# Nanobody swaps against archaeal Rpo11

The target is the archaeal DNA-directed RNA polymerase subunit Rpo11, or possibly one domain of it: MEIETKKNEKDYLEIEIKGEDVGFAQALKELLFEDKDVEFAACRMDHPQAANPVLIIRTKKGSPMFALKNALKKLRKEAADFKDELKAAKKPKK

The starting binder is a nanobody, numbered sequentially along its chain: QVQLQESGGGLVQAGGSLRLSCAASGNTRSTLLMGWYRQAPGKEREFVAAILGSTLTDYADSVKGRFTISRDNAKNTVYLQMNSLKPEDTAVYYCASGGGKYWGQGTQVTVSS

Here is the predicted structure of the unmutated complex.
Amino acid sequence: MEIETKKNEKDYLEIEIKGEDVGFAQALKELLFEDKDVEFAACRMDHPQAANPVLIIRTKKGSPMFALKNALKKLRKEAADFKDELKAAKKPKK
Amino acid sequence: QVQLQESGGGLVQAGGSLRLSCAASGNTRSTLLMGWYRQAPGKEREFVAAILGSTLTDYADSVKGRFTISRDNAKNTVYLQMNSLKPEDTAVYYCASGGGKYWGQGTQVTVSS
Repeated sequence: MEIETKKNEKDYLEIEIKGEDVGFAQALKELLFEDKDVEFAACRMDHPQAANPVLIIRTKKGSPMFALKNALKKLRKEAADFKDELKAAKKPKK
Repeated sequence: QVQLQESGGGLVQAGGSLRLSCAASGNTRSTLLMGWYRQAPGKEREFVAAILGSTLTDYADSVKGRFTISRDNAKNTVYLQMNSLKPEDTAVYYCASGGGKYWGQGTQVTVSS
């Protein structure tokens, strides 16, 4: 996965996500909606069959880049927990 | 809610290949992270492979270089291409998503020597 910045302003970020399809961008958008500092998140395809997805983030507070990094960190933690949950299948869950 | 259906298991000779499929239904967020686990008789379940999105993959050391996980997001289906199969790969293979919250029923893979 490779990220290319199309616009980067104090409260507005627009990025192109290379090597992933719109499903990945939609998942990031859903994670961003959980962030209280995010005012708006959307994803679009400039060409339905040929373009990389574009993710758009506007924040009420703080940097959109920071909000994006936090969403990506959450995904990475989920992947780590997924692998570790199997290794620790006997571990109590509460 | 996510539903997972595995297919593609069977009997194969050592050195052979199989491709497992896991069709998922559910929201994009819950199926973004999917993977395969296996459990041989008398053994604990073990991680086989996982994919996050379309390109971010991870493998157990015992299968690295022989197994390839991939995804077709249009079909919301994850595949496990298993090459150079060994008798020790014999197990029930389970598809899972949502951090392990959702599991399929499993598909039997048997590799004869």

Every structure and effect described here is a computer prediction, not a measurement.

## Variant 1

How do p.Leu32Phe in CDR1 and p.Leu56Tyr in CDR2 affect the predicted favourability of binding?

It drops sharply, and the starting design stays. The binder's Leu32 originally rests against target Phe24, Ala27 and Leu75, while its Leu56 only grazes target Glu20. An added ring may crowd the interface, but no reliable pose emerges to show which.

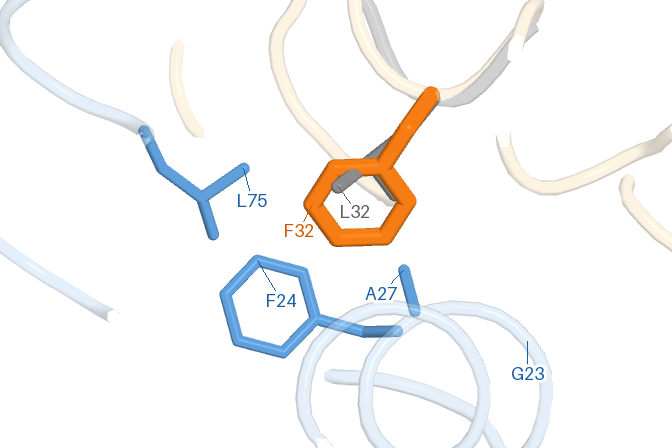
The p.Leu32Phe swap, overlaid on the earlier pose near Phe24, Ala27 and Leu75, with the old side chain gray, the new orange and target residues blue. The close-ups each come from a single predicted structure, whose polar contacts are dashed; some don't hold up in repeat predictions, and the text doesn't count them.

## Variant 2

Are p.Leu33Val and p.Gly35Asp in CDR1, with p.Gly99Phe in CDR3, predicted to make the binder stickier?

No, likely less sticky, so they are dropped. The binder's Leu33 lies against target Glu78, Ala79 and Phe82, and both glycines skim Phe82. Shortening the leucine or placing a charge beside that ring could hurt, though the variant's placement is too uncertain to tell.

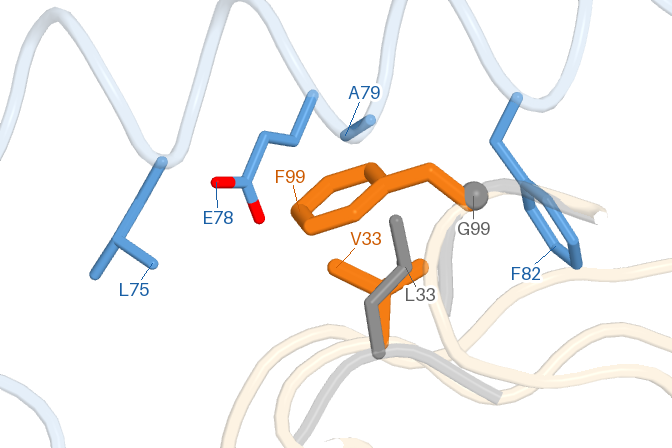
The p.Gly99Phe and p.Leu33Val swaps, overlaid on the earlier pose near target Glu78, Ala79 and Phe82.

## Variant 3

Is the CDR2 variant p.Ser54Leu predicted to be a stronger or weaker binder than the best design so far?

A stronger one, and it takes the lead. Leucine gives up serine's side-chain hydrogen bond to target Glu20, keeps the backbone one, and settles against target Glu20 and Asp21. Covering their nonpolar portions seems to be worth more than the lost bond.

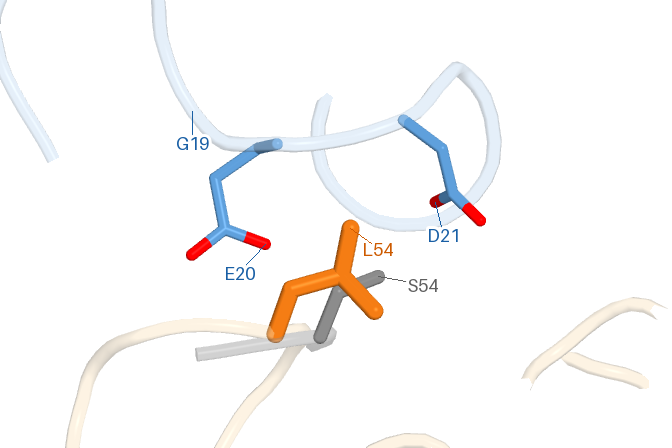
The p.Ser54Leu swap beside target Gly19, Glu20 and Asp21.

## Variant 4

What does p.Ala96Pro in CDR3 do to the predicted favourability of binding?

It lowers it, and the swap is set aside. Proline meets target Phe82 just as alanine does. In the binder's framework, Tyr37 gains a hydrogen bond to that residue's backbone, while Phe47 loses target Leu86. The more rigid proline may nudge its neighbours.

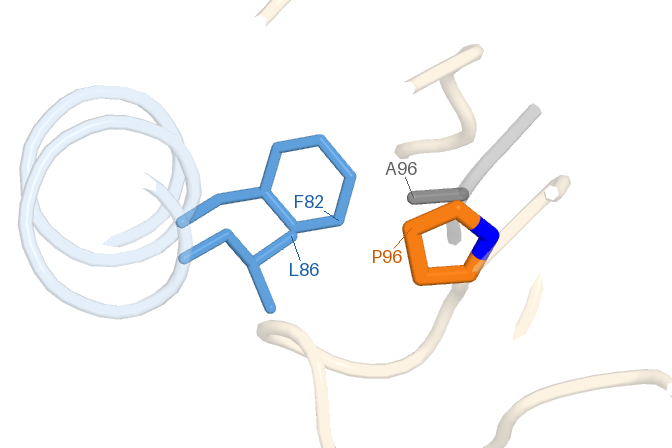
The p.Ala96Pro swap beside target Phe82 and Leu86.

## Variant 5

Should p.Leu33Tyr in CDR1, p.Leu54Ser in CDR2 and p.Gly98Asn in CDR3 give a stickier binder?

No, it is predicted to be far less sticky and is discarded, with no dependable pose. The binder's Leu33 and Gly98, both near target Phe82, become larger and more polar, which may not suit that hydrophobic patch. Serine also undoes the gain at binder position 54.

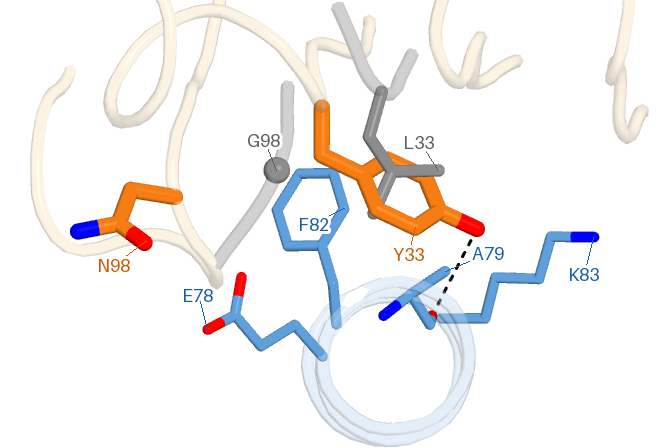
The p.Leu33Tyr and p.Gly98Asn swaps near target Glu78, Ala79, Phe82 and Lys83.

## Variant 6

With p.Leu32Phe, p.Leu33Gly and p.Met34Ile, all in CDR1, is the predicted binder stronger or weaker?

Much weaker, so variant 3 still leads. Glycine removes the side chain that covers target Ala79 and Phe82, whereas binder Leu32 and Met34 make only glancing contact beforehand. That removal is a plausible cause, but the swaps come together and the pose is unresolved.

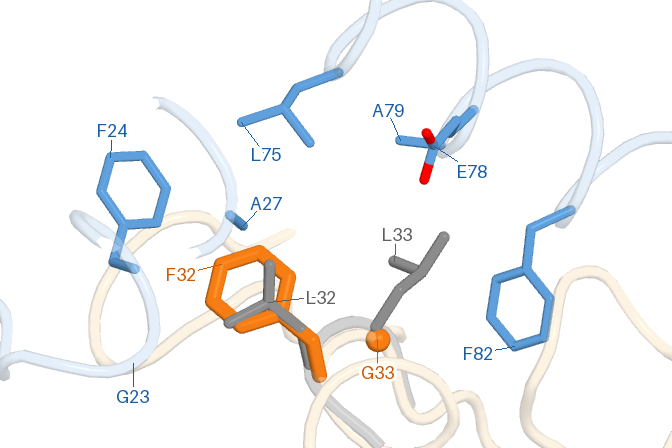
The p.Leu32Phe and p.Leu33Gly swaps, overlaid on the earlier pose near target Phe24, Leu75, Ala79 and Phe82.

## Variant 7

How does predicted binding respond to p.Leu56Trp in CDR2, with p.Ala96Pro and p.Gly100Phe in CDR3?

It becomes more favourable, and all three are carried forward. Where the binder's Leu56 reaches only target Phe24, tryptophan spans Met1, Phe24, Leu72, Leu75 and Arg76. Binder Phe100 trades glycine's backbone hydrogen bond to target Glu85 for contact with Phe82 and Leu86, and Pro96 stays against Phe82. Since proline alone is a setback, the new rings probably supply the gain by burying hydrophobic surface.

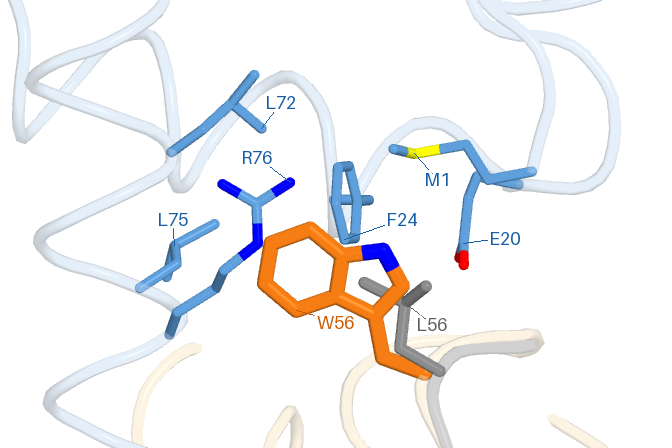
The p.Leu56Trp swap among target Met1, Phe24, Leu72, Leu75 and Arg76.

## Variant 8

Are p.Leu33Ile in CDR1, p.Gly53Thr in CDR2 and p.Phe100Tyr in CDR3 expected to add stickiness?

No, a large loss is predicted, and none is kept. The binder's Ile33 retains leucine's partners, Thr53 hydrogen-bonds to target Glu20, and Tyr100 bonds to the backbone of target Phe82. Meanwhile binder Arg29 switches its salt bridge from target Glu30 to Glu34 and nears the like-charged Lys74, and binder Leu52 leaves target Phe24. These disturbances may outweigh the new bonds.

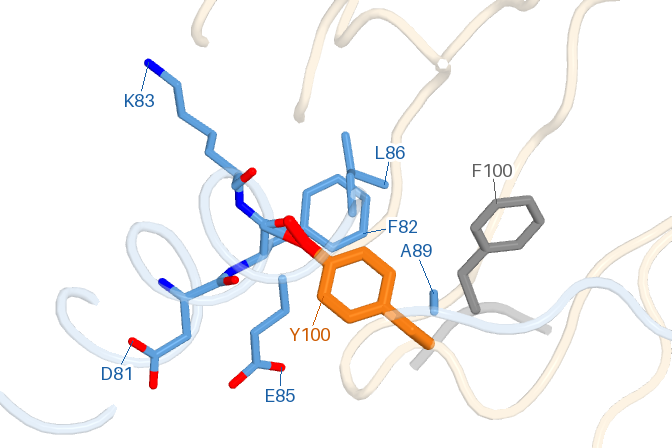
The p.Phe100Tyr swap beside target Phe82, Glu85, Leu86 and Ala89.

## Variant 9

Does p.Ser97Gly in CDR3 give a stronger or weaker predicted binder?

A weaker one, so serine stays. Its light touch on target Phe82 disappears, and binder Thr55 loses target Met1. Such small changes explain little; glycine may loosen the loop.

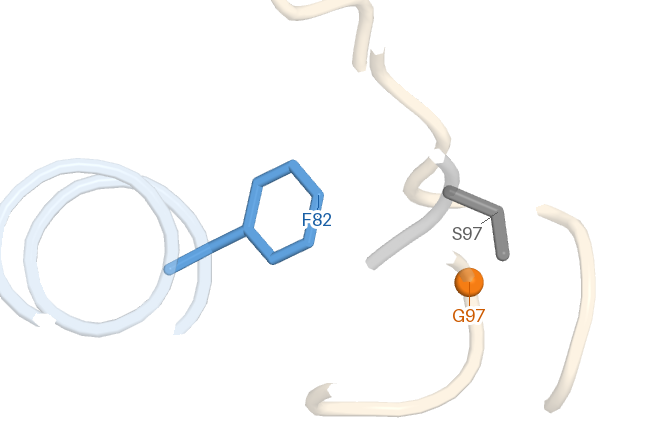
The p.Ser97Gly swap near target Phe82.

## Variant 10

How is the predicted favourability of binding affected by p.Leu32Met in CDR1, p.Gly53Ser in CDR2 and p.Phe100Leu in CDR3?

It goes down, leaving variant 7 ahead. The binder's Met32 fits against target Phe24, Ala27 and Leu75, and its Ser53 hydrogen-bonds to target Glu20. But the pose shifts: binder Tyr37, Arg45 and position 100 all lose target Leu86, and binder Arg29 loses its salt bridge to target Glu30. The local gains seem to cost contacts elsewhere.

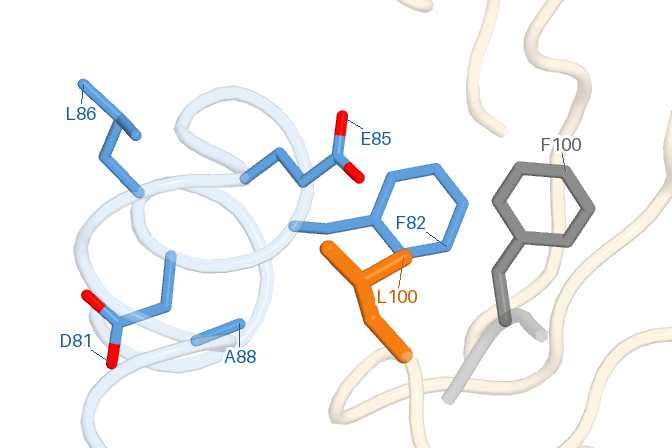
The p.Phe100Leu swap near target Phe82, Glu85, Leu86 and Ala88.

## Variant 11

Is p.Thr55Tyr in CDR2 predicted to make the binder stickier?

No, likely less sticky, and threonine is retained. Threonine nestles against target Met1 and Glu20, hydrogen-bonding to Glu20 through both backbone and side chain. Tyrosine keeps only the backbone bond, and the binder's neighbouring Trp56 loses Met1. Tyrosine's hydroxyl probably sits too far out to do the same job.

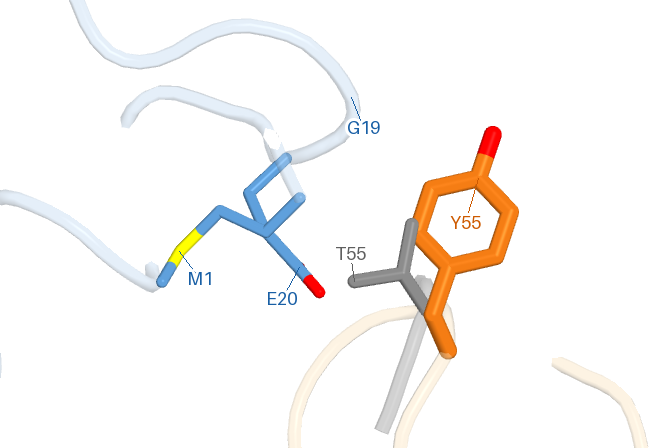
The p.Thr55Tyr swap beside target Met1, Gly19 and Glu20.

## Variant 12

Which better describes the prediction for p.Gly35Arg in CDR1 with p.Ala50Tyr and p.Thr55Asn in CDR2: stronger or weaker binding?

Far weaker, so all are dropped. The binder's small Gly35 and Ala50 both face target Phe82, where bulky replacements may leave the ring no room. Asparagine also displaces the threonine that grips target Glu20. Without a trustworthy pose, these effects cannot be separated.

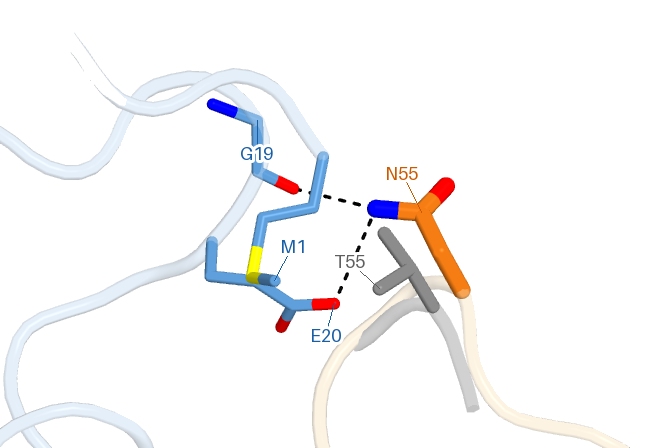
The p.Thr55Asn swap near target Met1, Gly19 and Glu20.

## Variant 13

What happens to the predicted favourability of binding with p.Trp56His in CDR2?

It falls steeply, so tryptophan stays. Histidine keeps target Phe24 and adds a hydrogen bond to Glu20, but no longer reaches Met1, Leu72, Leu75 or Arg76. This lone swap shows that the position matters, apparently because a broad hydrophobic ring covers what a small polar one cannot.

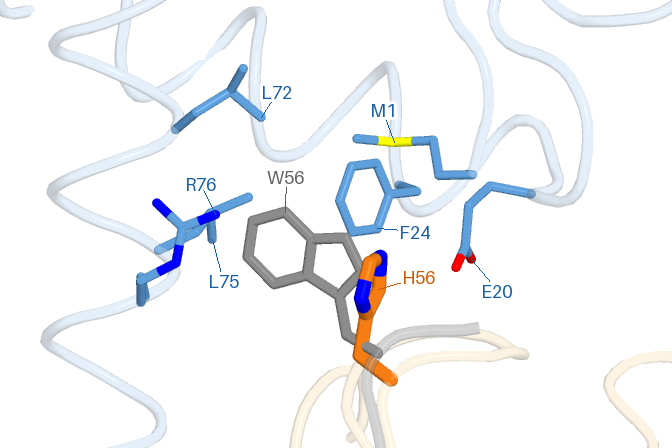
The p.Trp56His swap among target Met1, Glu20, Phe24, Leu72, Leu75 and Arg76.

## Variant 14

Is p.Asp58Thr in CDR2 likely to make the binder stickier?

No, predicted stickiness is about the same, and the swap is not adopted. Aspartate's salt bridge to target Lys83 gives way to a faint contact, while binder Phe47 gains target Phe82. The bridge may be worth little, as is common for charge pairs exposed to water.

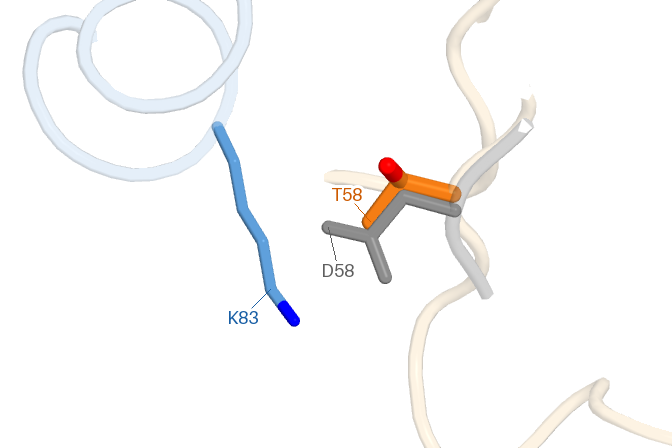
The p.Asp58Thr swap beside target Lys83.

## Variant 15

Do p.Leu32Val in CDR1 and p.Leu54Glu in CDR2 make a stronger or weaker predicted binder than the best design so far?

A weaker one, and neither is kept. The binder's Val32 sits closer to target Phe24 and Ala27. Its Glu54 keeps the backbone bond to target Glu20 but brings a negative charge beside Asp21. Repulsion may contribute to the shifted pose, in which binder Tyr37 and Arg45 lose target Leu86.

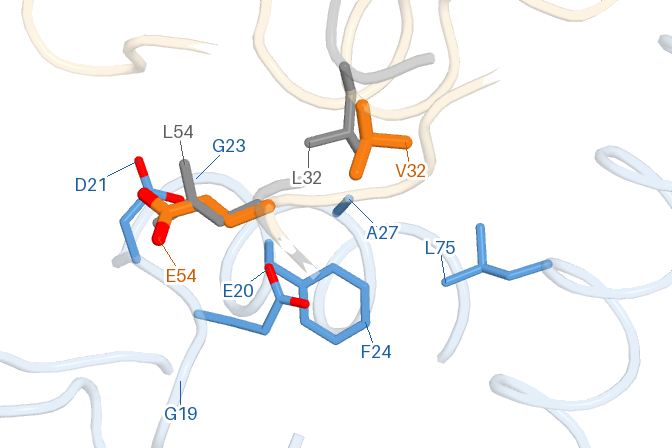
The p.Leu54Glu and p.Leu32Val swaps near target Glu20, Asp21, Phe24 and Ala27.

## Variant 16

How do p.Arg29Tyr in CDR1, with p.Leu54Ser and p.Trp56Tyr in CDR2, affect predicted binding?

It becomes much less favourable, and the variant is set aside with no credible pose. Neutral tyrosine cannot replace the salt bridges from binder Arg29 to target Glu30 and Glu78. The other swaps remove CDR2 side chains already shown to help, so arginine's share of the loss is unknown.

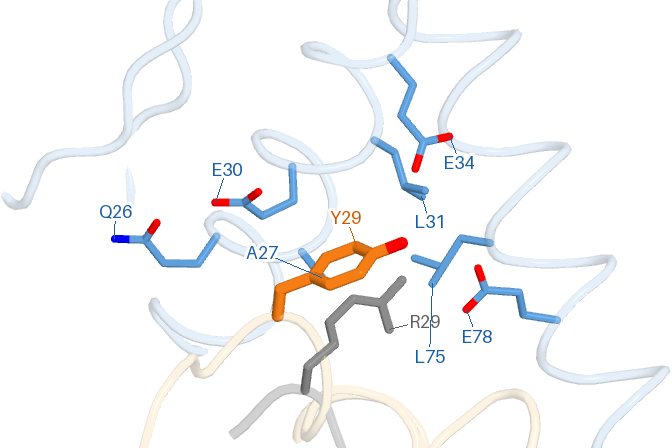
The p.Arg29Tyr swap near target Ala27, Glu30 and Glu78.

## Variant 17

Would p.Trp56Tyr in CDR2 and p.Phe100Gly in CDR3 make the binder stickier?

No, it is predicted to be far less sticky, so variant 7 holds. The binder's Tyr56 merely brushes target Glu20 and Ala79, abandoning tryptophan's patch, and its Gly100 loses the packing on target Phe82 and Leu86. Either could matter, though variant 13 suggests that losing tryptophan is costly enough alone.

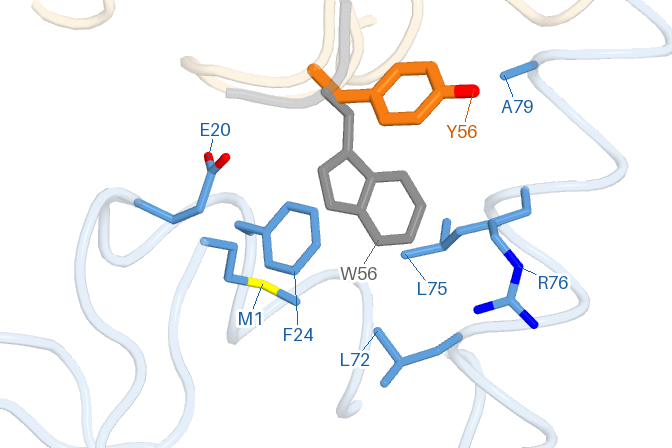
The p.Trp56Tyr swap near target Glu20, Phe24, Leu75 and Ala79.

## Variant 18

Is the variant with p.Gly99Leu and p.Phe100His, both in CDR3, predicted to be a stronger or weaker binder?

A stronger one, and both swaps are kept. The binder's Leu99 just grazes target Glu78, and His100 has no lasting contact where phenylalanine meets target Phe82 and Leu86. Binder Pro96 picks up Leu86 as Arg45 stops packing against it. The contacts do not explain the gain, but they suggest that position 100 need not touch the target.

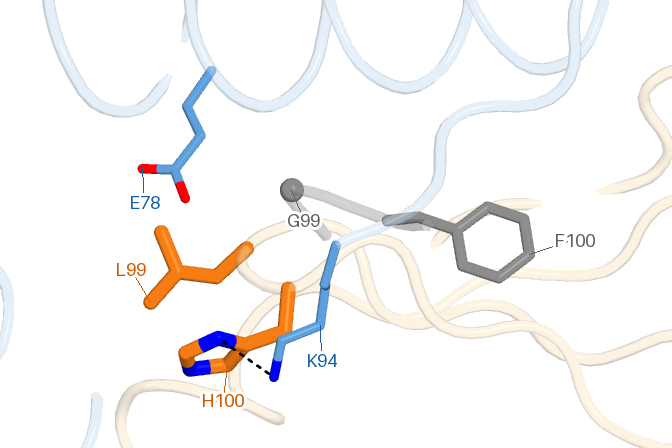
The p.Phe100His and p.Gly99Leu swaps near target Glu78 and Lys94, with the old binder overlaid on the new pose.

## What this target wants

Variant 18 is the best overall, with a confidently modelled interface and far stronger predicted binding than the start. It carries p.Ser54Leu, p.Leu56Trp, p.Ala96Pro, p.Gly99Leu and p.Gly100His.

Its sequence is: QVQLQESGGGLVQAGGSLRLSCAASGNTRSTLLMGWYRQAPGKEREFVAAILGLTWTDYADSVKGRFTISRDNAKNTVYLQMNSLKPEDTAVYYCPSGLHKYWGQGTQVTVSS

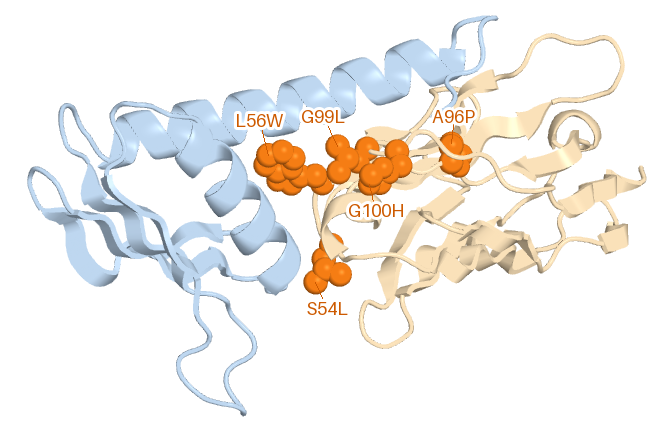
The whole final complex, with the target pale blue, the binder pale orange and side chains that differ from the start as orange spheres.

The predictions favour covering two hydrophobic patches. The one around target Phe24 and Leu75 takes the binder's Leu52 and, above all, the broad ring of Trp56. Beside it, target Glu20 and Asp21 suit nonpolar leucine at binder position 54 and a short hydrogen-bonding threonine at 55.

The other patch, target Phe82 and Leu86, is covered by binder Leu33, Tyr37, Phe47, Ala50, Pro96 and Trp103, though proline helps nothing when tried alone. The predictions favour keeping Leu33 and small residues at 35 and 50, with the caveat that these change only alongside other swaps. They also favour Ser97 over glycine, and the Leu99 and His100 pair despite its sparse contacts.

Among the charges, binder Arg29 pairs with target Glu30 and Glu78 and seems worth preserving, while Asp58 appears replaceable. The predictions argue against a smaller ring at binder position 56, bulk at 55, an acid near target Asp21, and new hydrogen bonds bought at the expense of established packing.